Scientist: A tryptophan sits amid the binding site of our target, a tetratricopeptide repeat protein from Pseudomonadota.

The target sequence is: MRFAFIFLALTSFQSFSQDFESTESDILFLKIQELEQEIAELRNELETQAYLLEKLLNELESIGEESEAELTEEIVDEDIFRFEGINDSQSIDEVYDSAINALENDDLENAKRLLDFFLINFPDAERIPLVLFWLGEISFINGDIDDSFIYFLELVSNHEDHWRAPQSHKRLGDIYLSKDDLDNAKAKYNFVLKNYPNNSVSSIVLQILENME

The starting 72-residue minibinder is: MSEFAEALDDRIFQLIERFKASGDKRRYILIMKLFFRNARIVDREESGKISEDEAEAKFREVYRLVLAVASS

Co-folded model of the target and the binder:
Amino acid sequence: MRFAFIFLALTSFQSFSQDFESTESDILFLKIQELEQEIAELRNELETQAYLLEKLLNELESIGEESEAELTEEIVDEDIFRFEGINDSQSIDEVYDSAINALENDDLENAKRLLDFFLINFPDAERIPLVLFWLGEISFINGDIDDSFIYFLELVSNHEDHWRAPQSHKRLGDIYLSKDDLDNAKAKYNFVLKNYPNNSVSSIVLQILENME
Amino acid sequence: MSEFAEALDDRIFQLIERFKASGDKRRYILIMKLFFRNARIVDREESGKISEDEAEAKFREVYRLVLAVASS
């Protein structure tokens, strides 16, 4: 009778402690090893892509503005021509997807053209806040600070509940900071902390504010 | 957008800011590419162009690349 209790207790404790601790540890260990192998393979691929990307960027700088503009214009004209006369929701989705694909391929010029086309032709589309966000980011990357400000301001003013609004408010602060307008930069950063305390962007903003001391 | 995709977007945005502040041009270029890729996956799933299972696989691929960029 007491040996049966010890047997049941060992089985139960083995199920509680051994199954939870040992099995979870074994699963986590195997998962970590799998992820480490995948990281190593991806690191090699990323190093190759980074090398090719850097080589391509250096070639574009040496080729000059005319060649870059000519190539970009051909791609954008084909995409715009393909979408001419489109007026349904599936076609709207395709214009947006093409713009983000251009971003992914480091084609900021074509992305901007497609997003500008979207903004002009589909001003009431549900994606307008995302279009404004990406135009703001493209403008920010290009150093077009005044344009970037307008896009992000329109997003937060007209689409204040959109999930991109916290990052857009942060970018407005960054734009003020880039102009050495510390008072307005701090005001925007404090606005983010007050209105989005649980958003991860508030952690970033808090570090920026601490560094401005 | 799924909780995983949202957490991934947040992590990518944090890395963008870190690499920009440190002047790390190479990792900034790579992390920006992943920022756009993740955003495209979100949109393709929400618009029905890919399934939830396809999107999950693609988000996990982005996550692995983000870890590689962060540790390089």
């Amino acid at each position: 009778m007491r040996f049966a209790f010890i047997f049941l207790a060992l089985t139960s404790f083995q199920s509680f402690s051994q199954d939870f601790e040992s099995t979870e540890s074994d699963i986590l260990f195997l998962k970590i090893q799998e992820l480490e192998q995948e990281i190593a393979e991806l690191r090699n691929e990323l190093e190759t892509q980074a090398y090719l990307l850097e080589k391509l960027l250096n070639e574009l700088e040496s080729i000059g503005e005319e060649s870059e503009a000519e190539l970009t214009e051909e791609i954008v004209d084909e995409d715009i021509f393909r979408f001419e006369g489109i007026n349904d929701s599936q076609s709207i989705d395709e214009v947006y997807d093409s713009a983000i694909n251009a971003l992914e391929n480091d084609d900021l010029e074509n992305a901007k053209r497609l997003l500008d086309f979207f903004l002009i032709n589909f001003p009431d589309a549900e994606r307008i806040p995302l279009v404004l966000f990406w135009l703001g980011e493209i403008s920010f990357i290009n150093g077009d600070i005044d344009d970037s400000f307008i896009y992000f301001l329109e997003l937060v003013s007209n689409h204040e509940d959109h999930w991109r609004a916290p990052q857009s408010h942060k970018r407005l602060g960054d734009i003020y900071l880039s102009k050495d307008d510390l008072d307005n930069a701090k005001a925007k950063y404090n606005f983010v902390l007050k209105n989005y305390p649980n958003n991860s962007v508030s952690s970033i903003v808090l570090q920026i504010l601490e560094n401005m001391e | 957008m799924s909780e995983f995709a949202e957490a991934l977007d947040d992590r990518i945005f944090q890395l963008i800011e870190r690499f920009k502040a440190s002047g790390d041009k190479r990792r900034y270029i790579l992390i920006m590419k992943l920022f756009f890729r993740n955003a495209r996956i979100v949109d393709r799933e929400e618009s029905g162009k890919i399934s939830e299972d396809e999107a999950e696989a693609k988000f996990r691929e982005v996550y692995r690349l983000v870890l590689a960029v962060a540790s390089s």

How do they meet?

Colleague: Every structure and binding outcome here comes from computation, not measurement. That tryptophan, the target's Trp134, lies against Phe35, Phe36 and Ala39 of the binder's second helix. Along that helix, Arg37, Arg40 and Arg44 face the target's acidic patch of Asp97 and Glu104. The binder's first helix runs past the target's Lys170, Arg171 and Ile204.

Scientist: Does changing the binder's lysine 33 to arginine favour binding or disfavour it?

Colleague: Neither, the prediction suggests. This second-helix lysine hydrogen-bonds to the backbone of the target's Glu104, whereas arginine forms a salt bridge with the target's Asp106. The binder's Asp10 also loses a hydrogen bond to the target's Ser200. The exchange seems even, and the starting design remains the current lead.

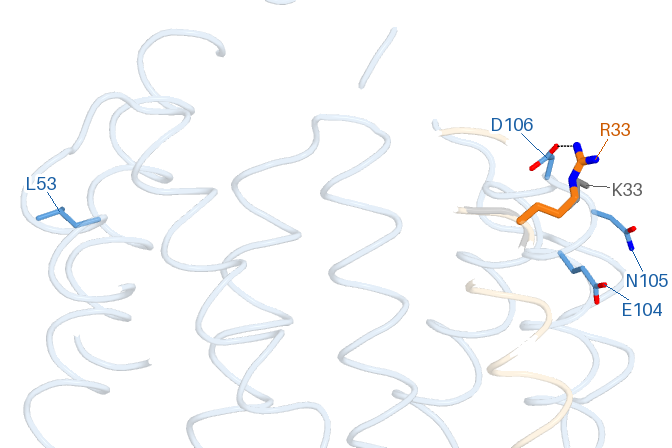
Lysine 33 to arginine, with the old side chain gray, the new one orange, and target residues, including Glu104 and Asp106, blue. Here and below, any dashes link polar atoms that lie close in one sampled model; the text goes by what most predictions agree on, which may be fewer bonds.

Scientist: Does the phenylalanine 36 to tyrosine variant retain less affinity than the current lead?

Colleague: No, it is predicted to hold more, and the substitution is carried forward. Either ring rests against the target's Leu103, Glu104 and Trp134, and the added hydroxyl shows no new hydrogen bond. Elsewhere, the binder's Ala68 now meets the target's Leu53, while its Asp10 loses the bond to target Ser200. The local contacts don't explain the gain.

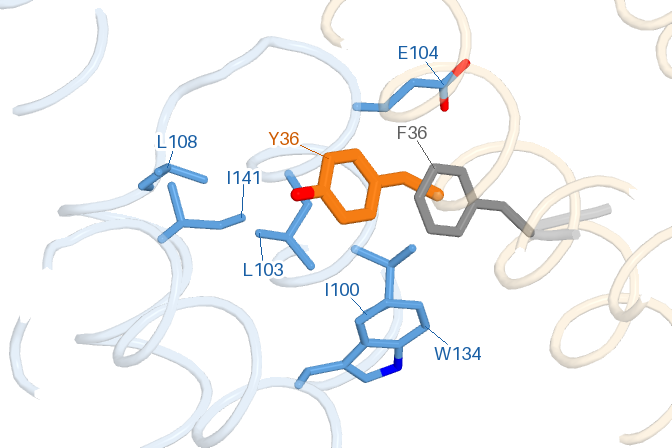
Phenylalanine 36 to tyrosine, beside the target's Leu103, Glu104 and Trp134.

Scientist: Does arginine 40 to lysine weaken or strengthen the association?

Colleague: It greatly weakens the modelled association, so arginine stays. Arginine forms salt bridges with the target's Asp97 and Glu104, lies against Ile100 and Asn101, and hydrogen-bonds to Asn101. Lysine loses the Asp97 bridge and the Asn101 packing, perhaps because its amine cannot span what the broad guanidinium group does. The binder's Arg44 also releases that aspartate, although its Lys49 picks it up.

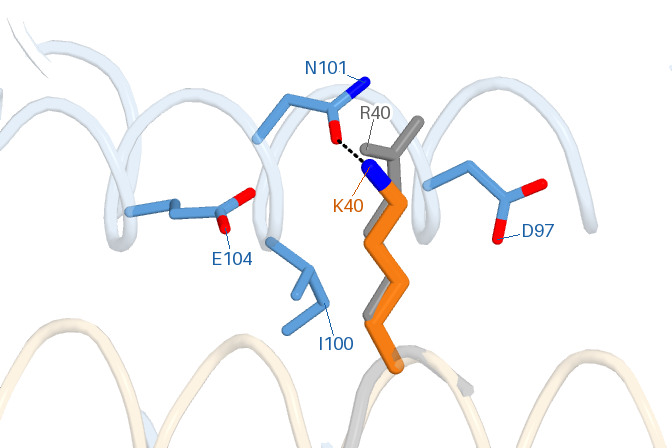
Arginine 40 to lysine, with the target's Asp97, Ile100, Asn101 and Glu104.

Scientist: Is the interaction likely to be reinforced by tyrosine 36 to methionine?

Colleague: No, it is predicted to be severely undermined. The variant cannot be placed reliably on the target, so its contacts are unknown. A flexible chain presumably replaces a flat ring poorly against the target's Leu103, Glu104 and Trp134. Tyrosine stays.

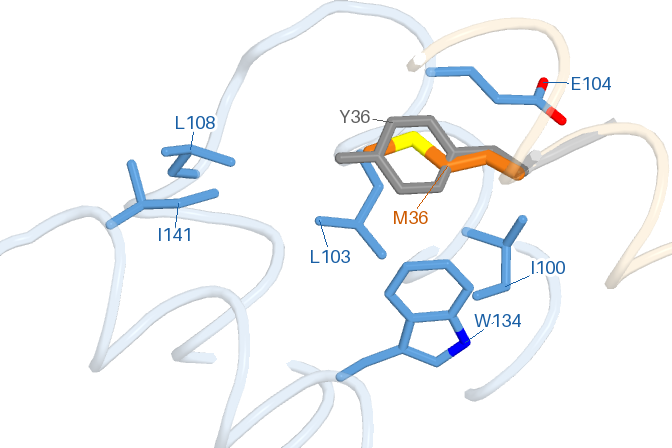
Tyrosine 36 to methionine, near the target's Leu103, Glu104 and Trp134.

Scientist: Assess whether the arginine 37 to lysine variant is likely to gain or lose affinity.

Colleague: Likely neither; predicted affinity holds, and the current lead stands. Lysine still leans on the target's Glu104 but lacks arginine's salt bridge to it, and the binder's Lys33 leaves the target's Leu60. That particular bridge appears dispensable.

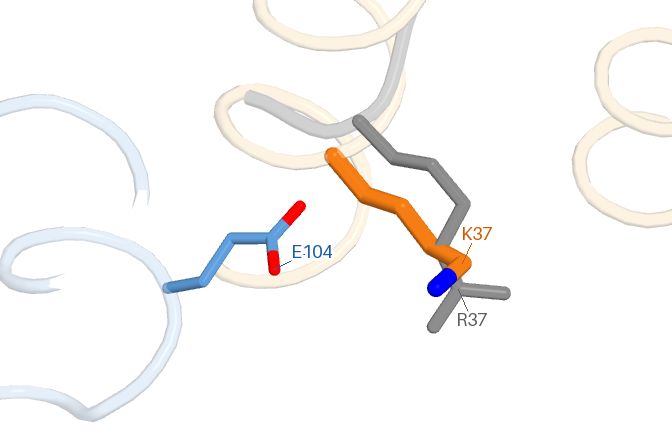
Arginine 37 to lysine, next to the target's Glu104.

Scientist: After lysine 20 to arginine, in the first helix, does the binder bind more or less avidly?

Colleague: More avidly, by prediction, and this becomes the current lead. Lysine sits near the like charge of the target's Arg171. Arginine lies against the target's Phe140 and forms a salt bridge with its Asp174. Flat guanidinium groups suit aromatic neighbours, and these gains may outweigh repulsion from the target's Lys170 and Arg171, along with packing lost elsewhere at its Leu53 and Leu60.

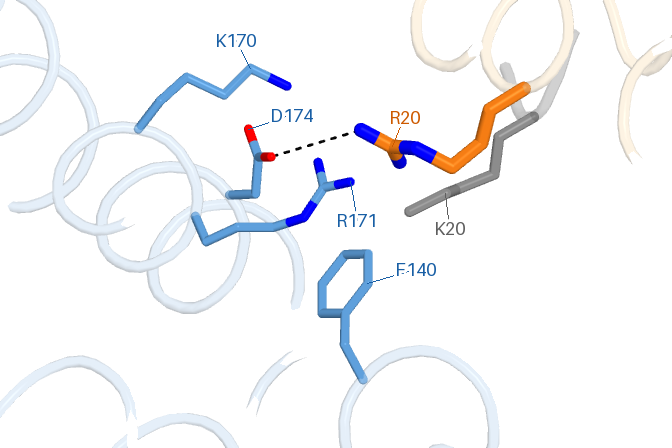
Lysine 20 to arginine, among the target's Phe140, Lys170, Arg171 and Asp174.

Scientist: Does tyrosine 36 to arginine favour binding or disfavour it?

Colleague: It strongly disfavours predicted binding and is dropped. As with methionine, no trustworthy arrangement of the complex emerges. A positive charge might seem to suit the target's Glu104, but the surface formed by its Leu103 and Trp134 apparently needs an aromatic partner.

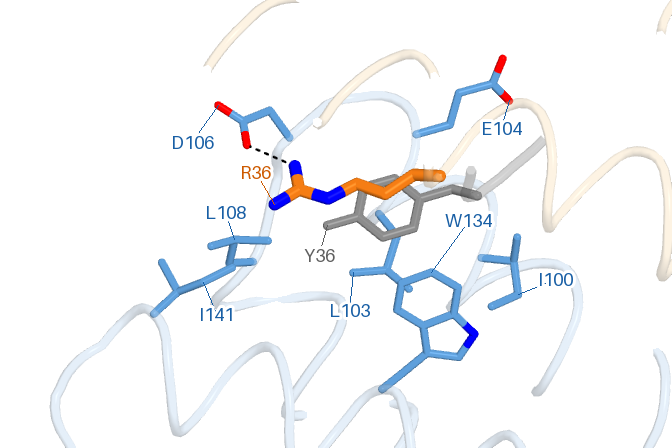
Tyrosine 36 to arginine, with the target's Leu103, Glu104, Asp106 and Trp134.

Scientist: Does the arginine 40 to histidine variant retain less affinity than the current lead?

Colleague: No, its computed affinity is about the same, and arginine is kept. In this lead, arginine pairs with the target's Asp97 and contacts its Ile100 and Asn101. Histidine preserves the packing and hydrogen-bonds to the target's Asp97 and Glu104, while the binder's Lys49 gains a bridge to that aspartate. Reaching these partners may matter more than carrying a full charge.

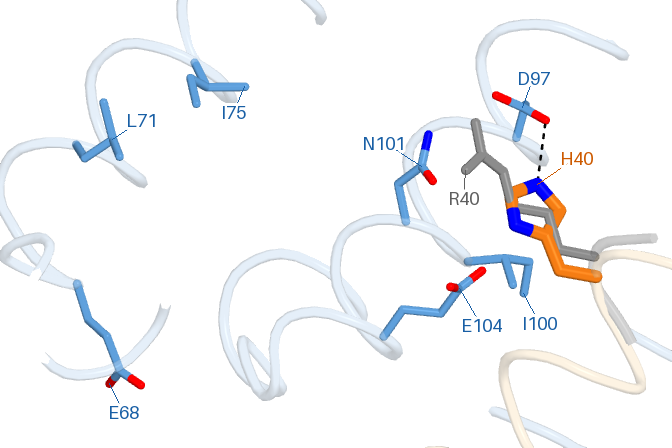
Arginine 40 to histidine, facing the target's Asp97, Ile100, Asn101 and Glu104.

Scientist: Does alanine 39 to proline weaken or strengthen the association?

Colleague: It weakens it drastically in the prediction, leaving no dependable pose, so alanine stays. Its small methyl group fits against the target's Trp134. Proline lacks the backbone amide hydrogen that a helix relies on, and probably distorts this part of the second helix.

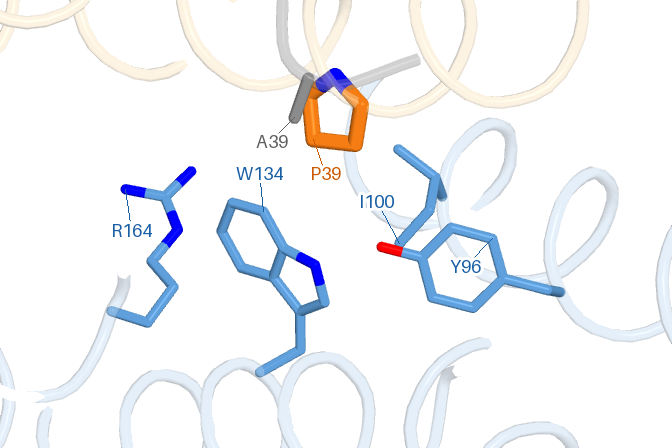
Alanine 39 to proline, with the variant laid onto the earlier design's pose near the target's Tyr96, Ile100 and Trp134.

Scientist: Is the interaction likely to be reinforced by arginine 40 to glutamine?

Colleague: No, it is expected to be badly undermined, and the current lead stands. Glutamine keeps only the contact with the target's Ile100. The pose shifts, and the binder's Arg37 trades its bridge and packing with target Glu104 for a backbone hydrogen bond. Arginine and histidine both engage the target's Asp97 and lie against its Asn101; lysine and glutamine do neither, which plausibly separates them.

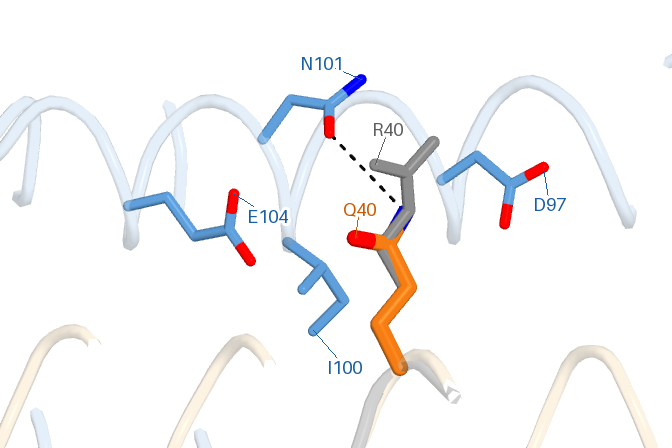
Arginine 40 to glutamine, with the old binder laid onto the new pose beside the target's Asp97, Ile100 and Asn101.

Scientist: Is the phenylalanine 35 to tyrosine variant likely to gain or lose affinity?

Colleague: It is predicted to lose affinity, so phenylalanine stays. The ring still sits against the target's Phe133, Trp134 and Arg164, and tyrosine adds hydrogen bonds to Arg164 and Gln167 there. These contacts don't account for the loss, though stripping water from a hydroxyl can cost more than its new bonds repay.

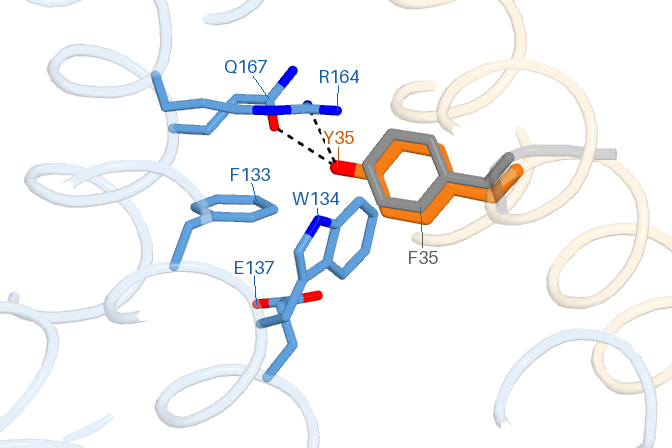
Phenylalanine 35 to tyrosine, among the target's Phe133, Trp134, Arg164 and Gln167.

Scientist: After isoleucine 16 to tyrosine, does the binder bind more or less avidly?

Colleague: Far less avidly, as modelled, and the variant is set aside. This first-helix isoleucine only grazes the target's Arg171. Tyrosine reaches a hydrogen bond with the target's Glu137, but binder Asp9 loses its bond to target Gln167, and binder Glu17 its packing against target Lys170. The larger ring may disturb how the helix sits.

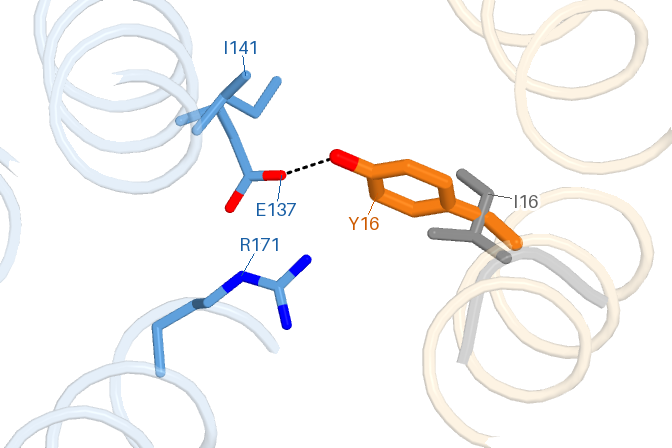
Isoleucine 16 to tyrosine, near the target's Glu137, Ile141 and Arg171.

Scientist: Does aspartate 10 to glutamate favour binding or disfavour it?

Colleague: Neither, as computed, so the current lead is unchanged. This first-helix aspartate rests on the target's Ser200, and the longer glutamate adds hydrogen bonds to that serine and neighbouring Asn199. These may simply replace bonds to water.

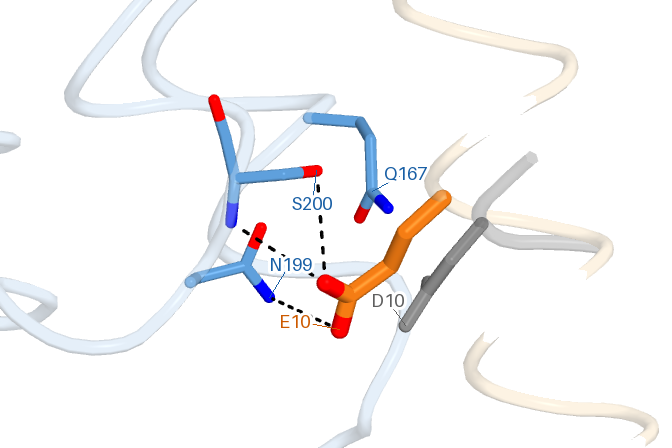
Aspartate 10 to glutamate, beside the target's Asn199 and Ser200.

Scientist: Does the lysine 49 to tryptophan variant retain less affinity than the current lead?

Colleague: No, it holds more in the prediction and becomes the current lead. This loop lysine hardly reaches the target's Asp93, Glu94 and Asp97. Tryptophan spreads across them and hydrogen-bonds to the target's Gln90, suggesting that a broad ring serves this acidic surface better than a loosely placed charge. The binder's Phe13 also gains contact with target Val201, and binder Lys33 and Leu34 with target Leu56.

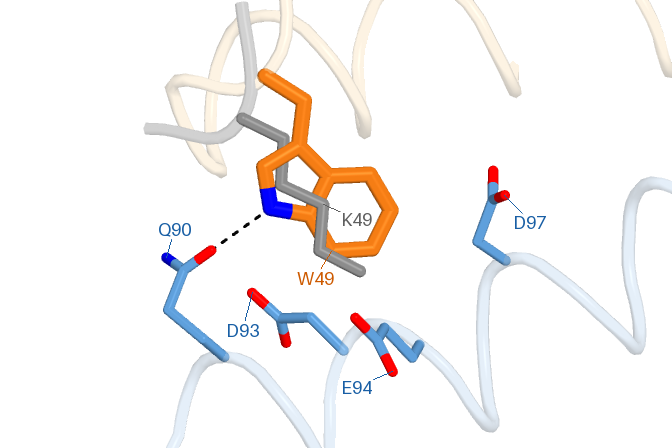
Lysine 49 to tryptophan, with the target's Gln90, Asp93, Glu94 and Asp97.

Scientist: Does returning arginine 20 to lysine weaken or strengthen the association?

Colleague: It weakens the predicted association, so arginine stays. Lysine only brushes the target's Phe140, where arginine rests against it, and the binder's Phe13 loses target Val201. Arginine shows no bridge to the target's Asp174 in this lead, so the aromatic contact is the likelier source of its advantage.

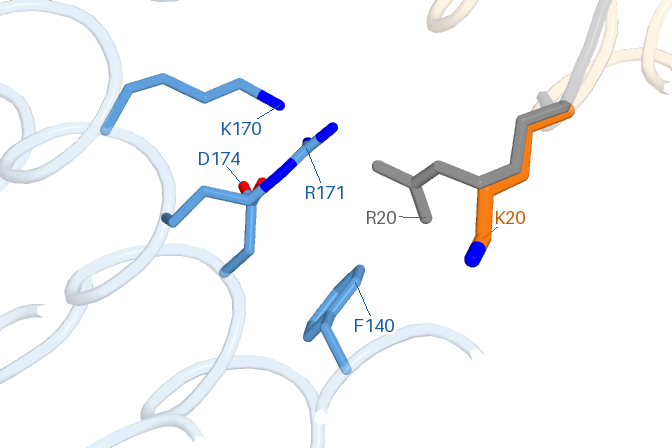
Arginine 20 to lysine, near the target's Phe140, Lys170, Arg171 and Asp174.

Scientist: Which design is best overall?

Colleague: The one combining phenylalanine 36 to tyrosine, lysine 20 to arginine and lysine 49 to tryptophan. It is predicted to bind far better than the start, with a confidently modelled interface.

Its sequence is: MSEFAEALDDRIFQLIERFRASGDKRRYILIMKLFYRNARIVDREESGWISEDEAEAKFREVYRLVLAVASS

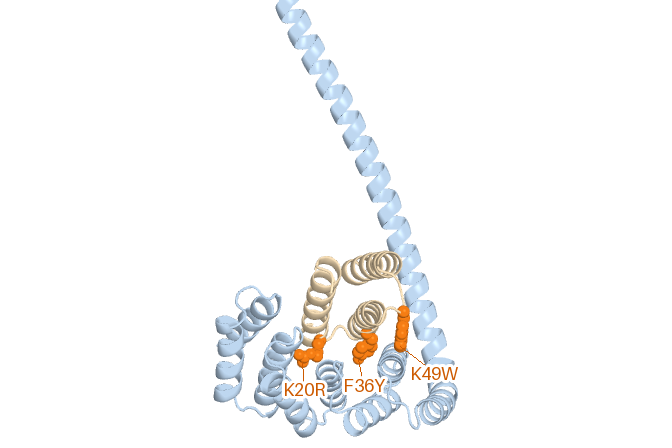
The whole final complex, with the target pale blue, the binder pale orange, and side chains that differ from the start as orange spheres.

Scientist: What does this target want from a binder?

Colleague: The predictions favour a second helix fitted closely around the target's Trp134, with phenylalanine at binder position 35, an aromatic ring at 36, preferably tyrosine, and alanine at 39. Position 40 appears to need a side chain that reaches the target's Asp97 while lying against its Ile100 and Asn101, as arginine and histidine do. Further out, they favour arginine at 20 against the target's Phe140, and tryptophan at 49 across the acidic surface. Positions 10, 33 and 37 tolerate the charge-preserving substitutions tried.

They argue against methionine or arginine at 36, proline at 39, lysine or glutamine at 40, and tyrosine at 16 or 35. On this surface, added hydrogen bonds alone are a poor guide to predicted binding, and well-placed packing seems to count for more.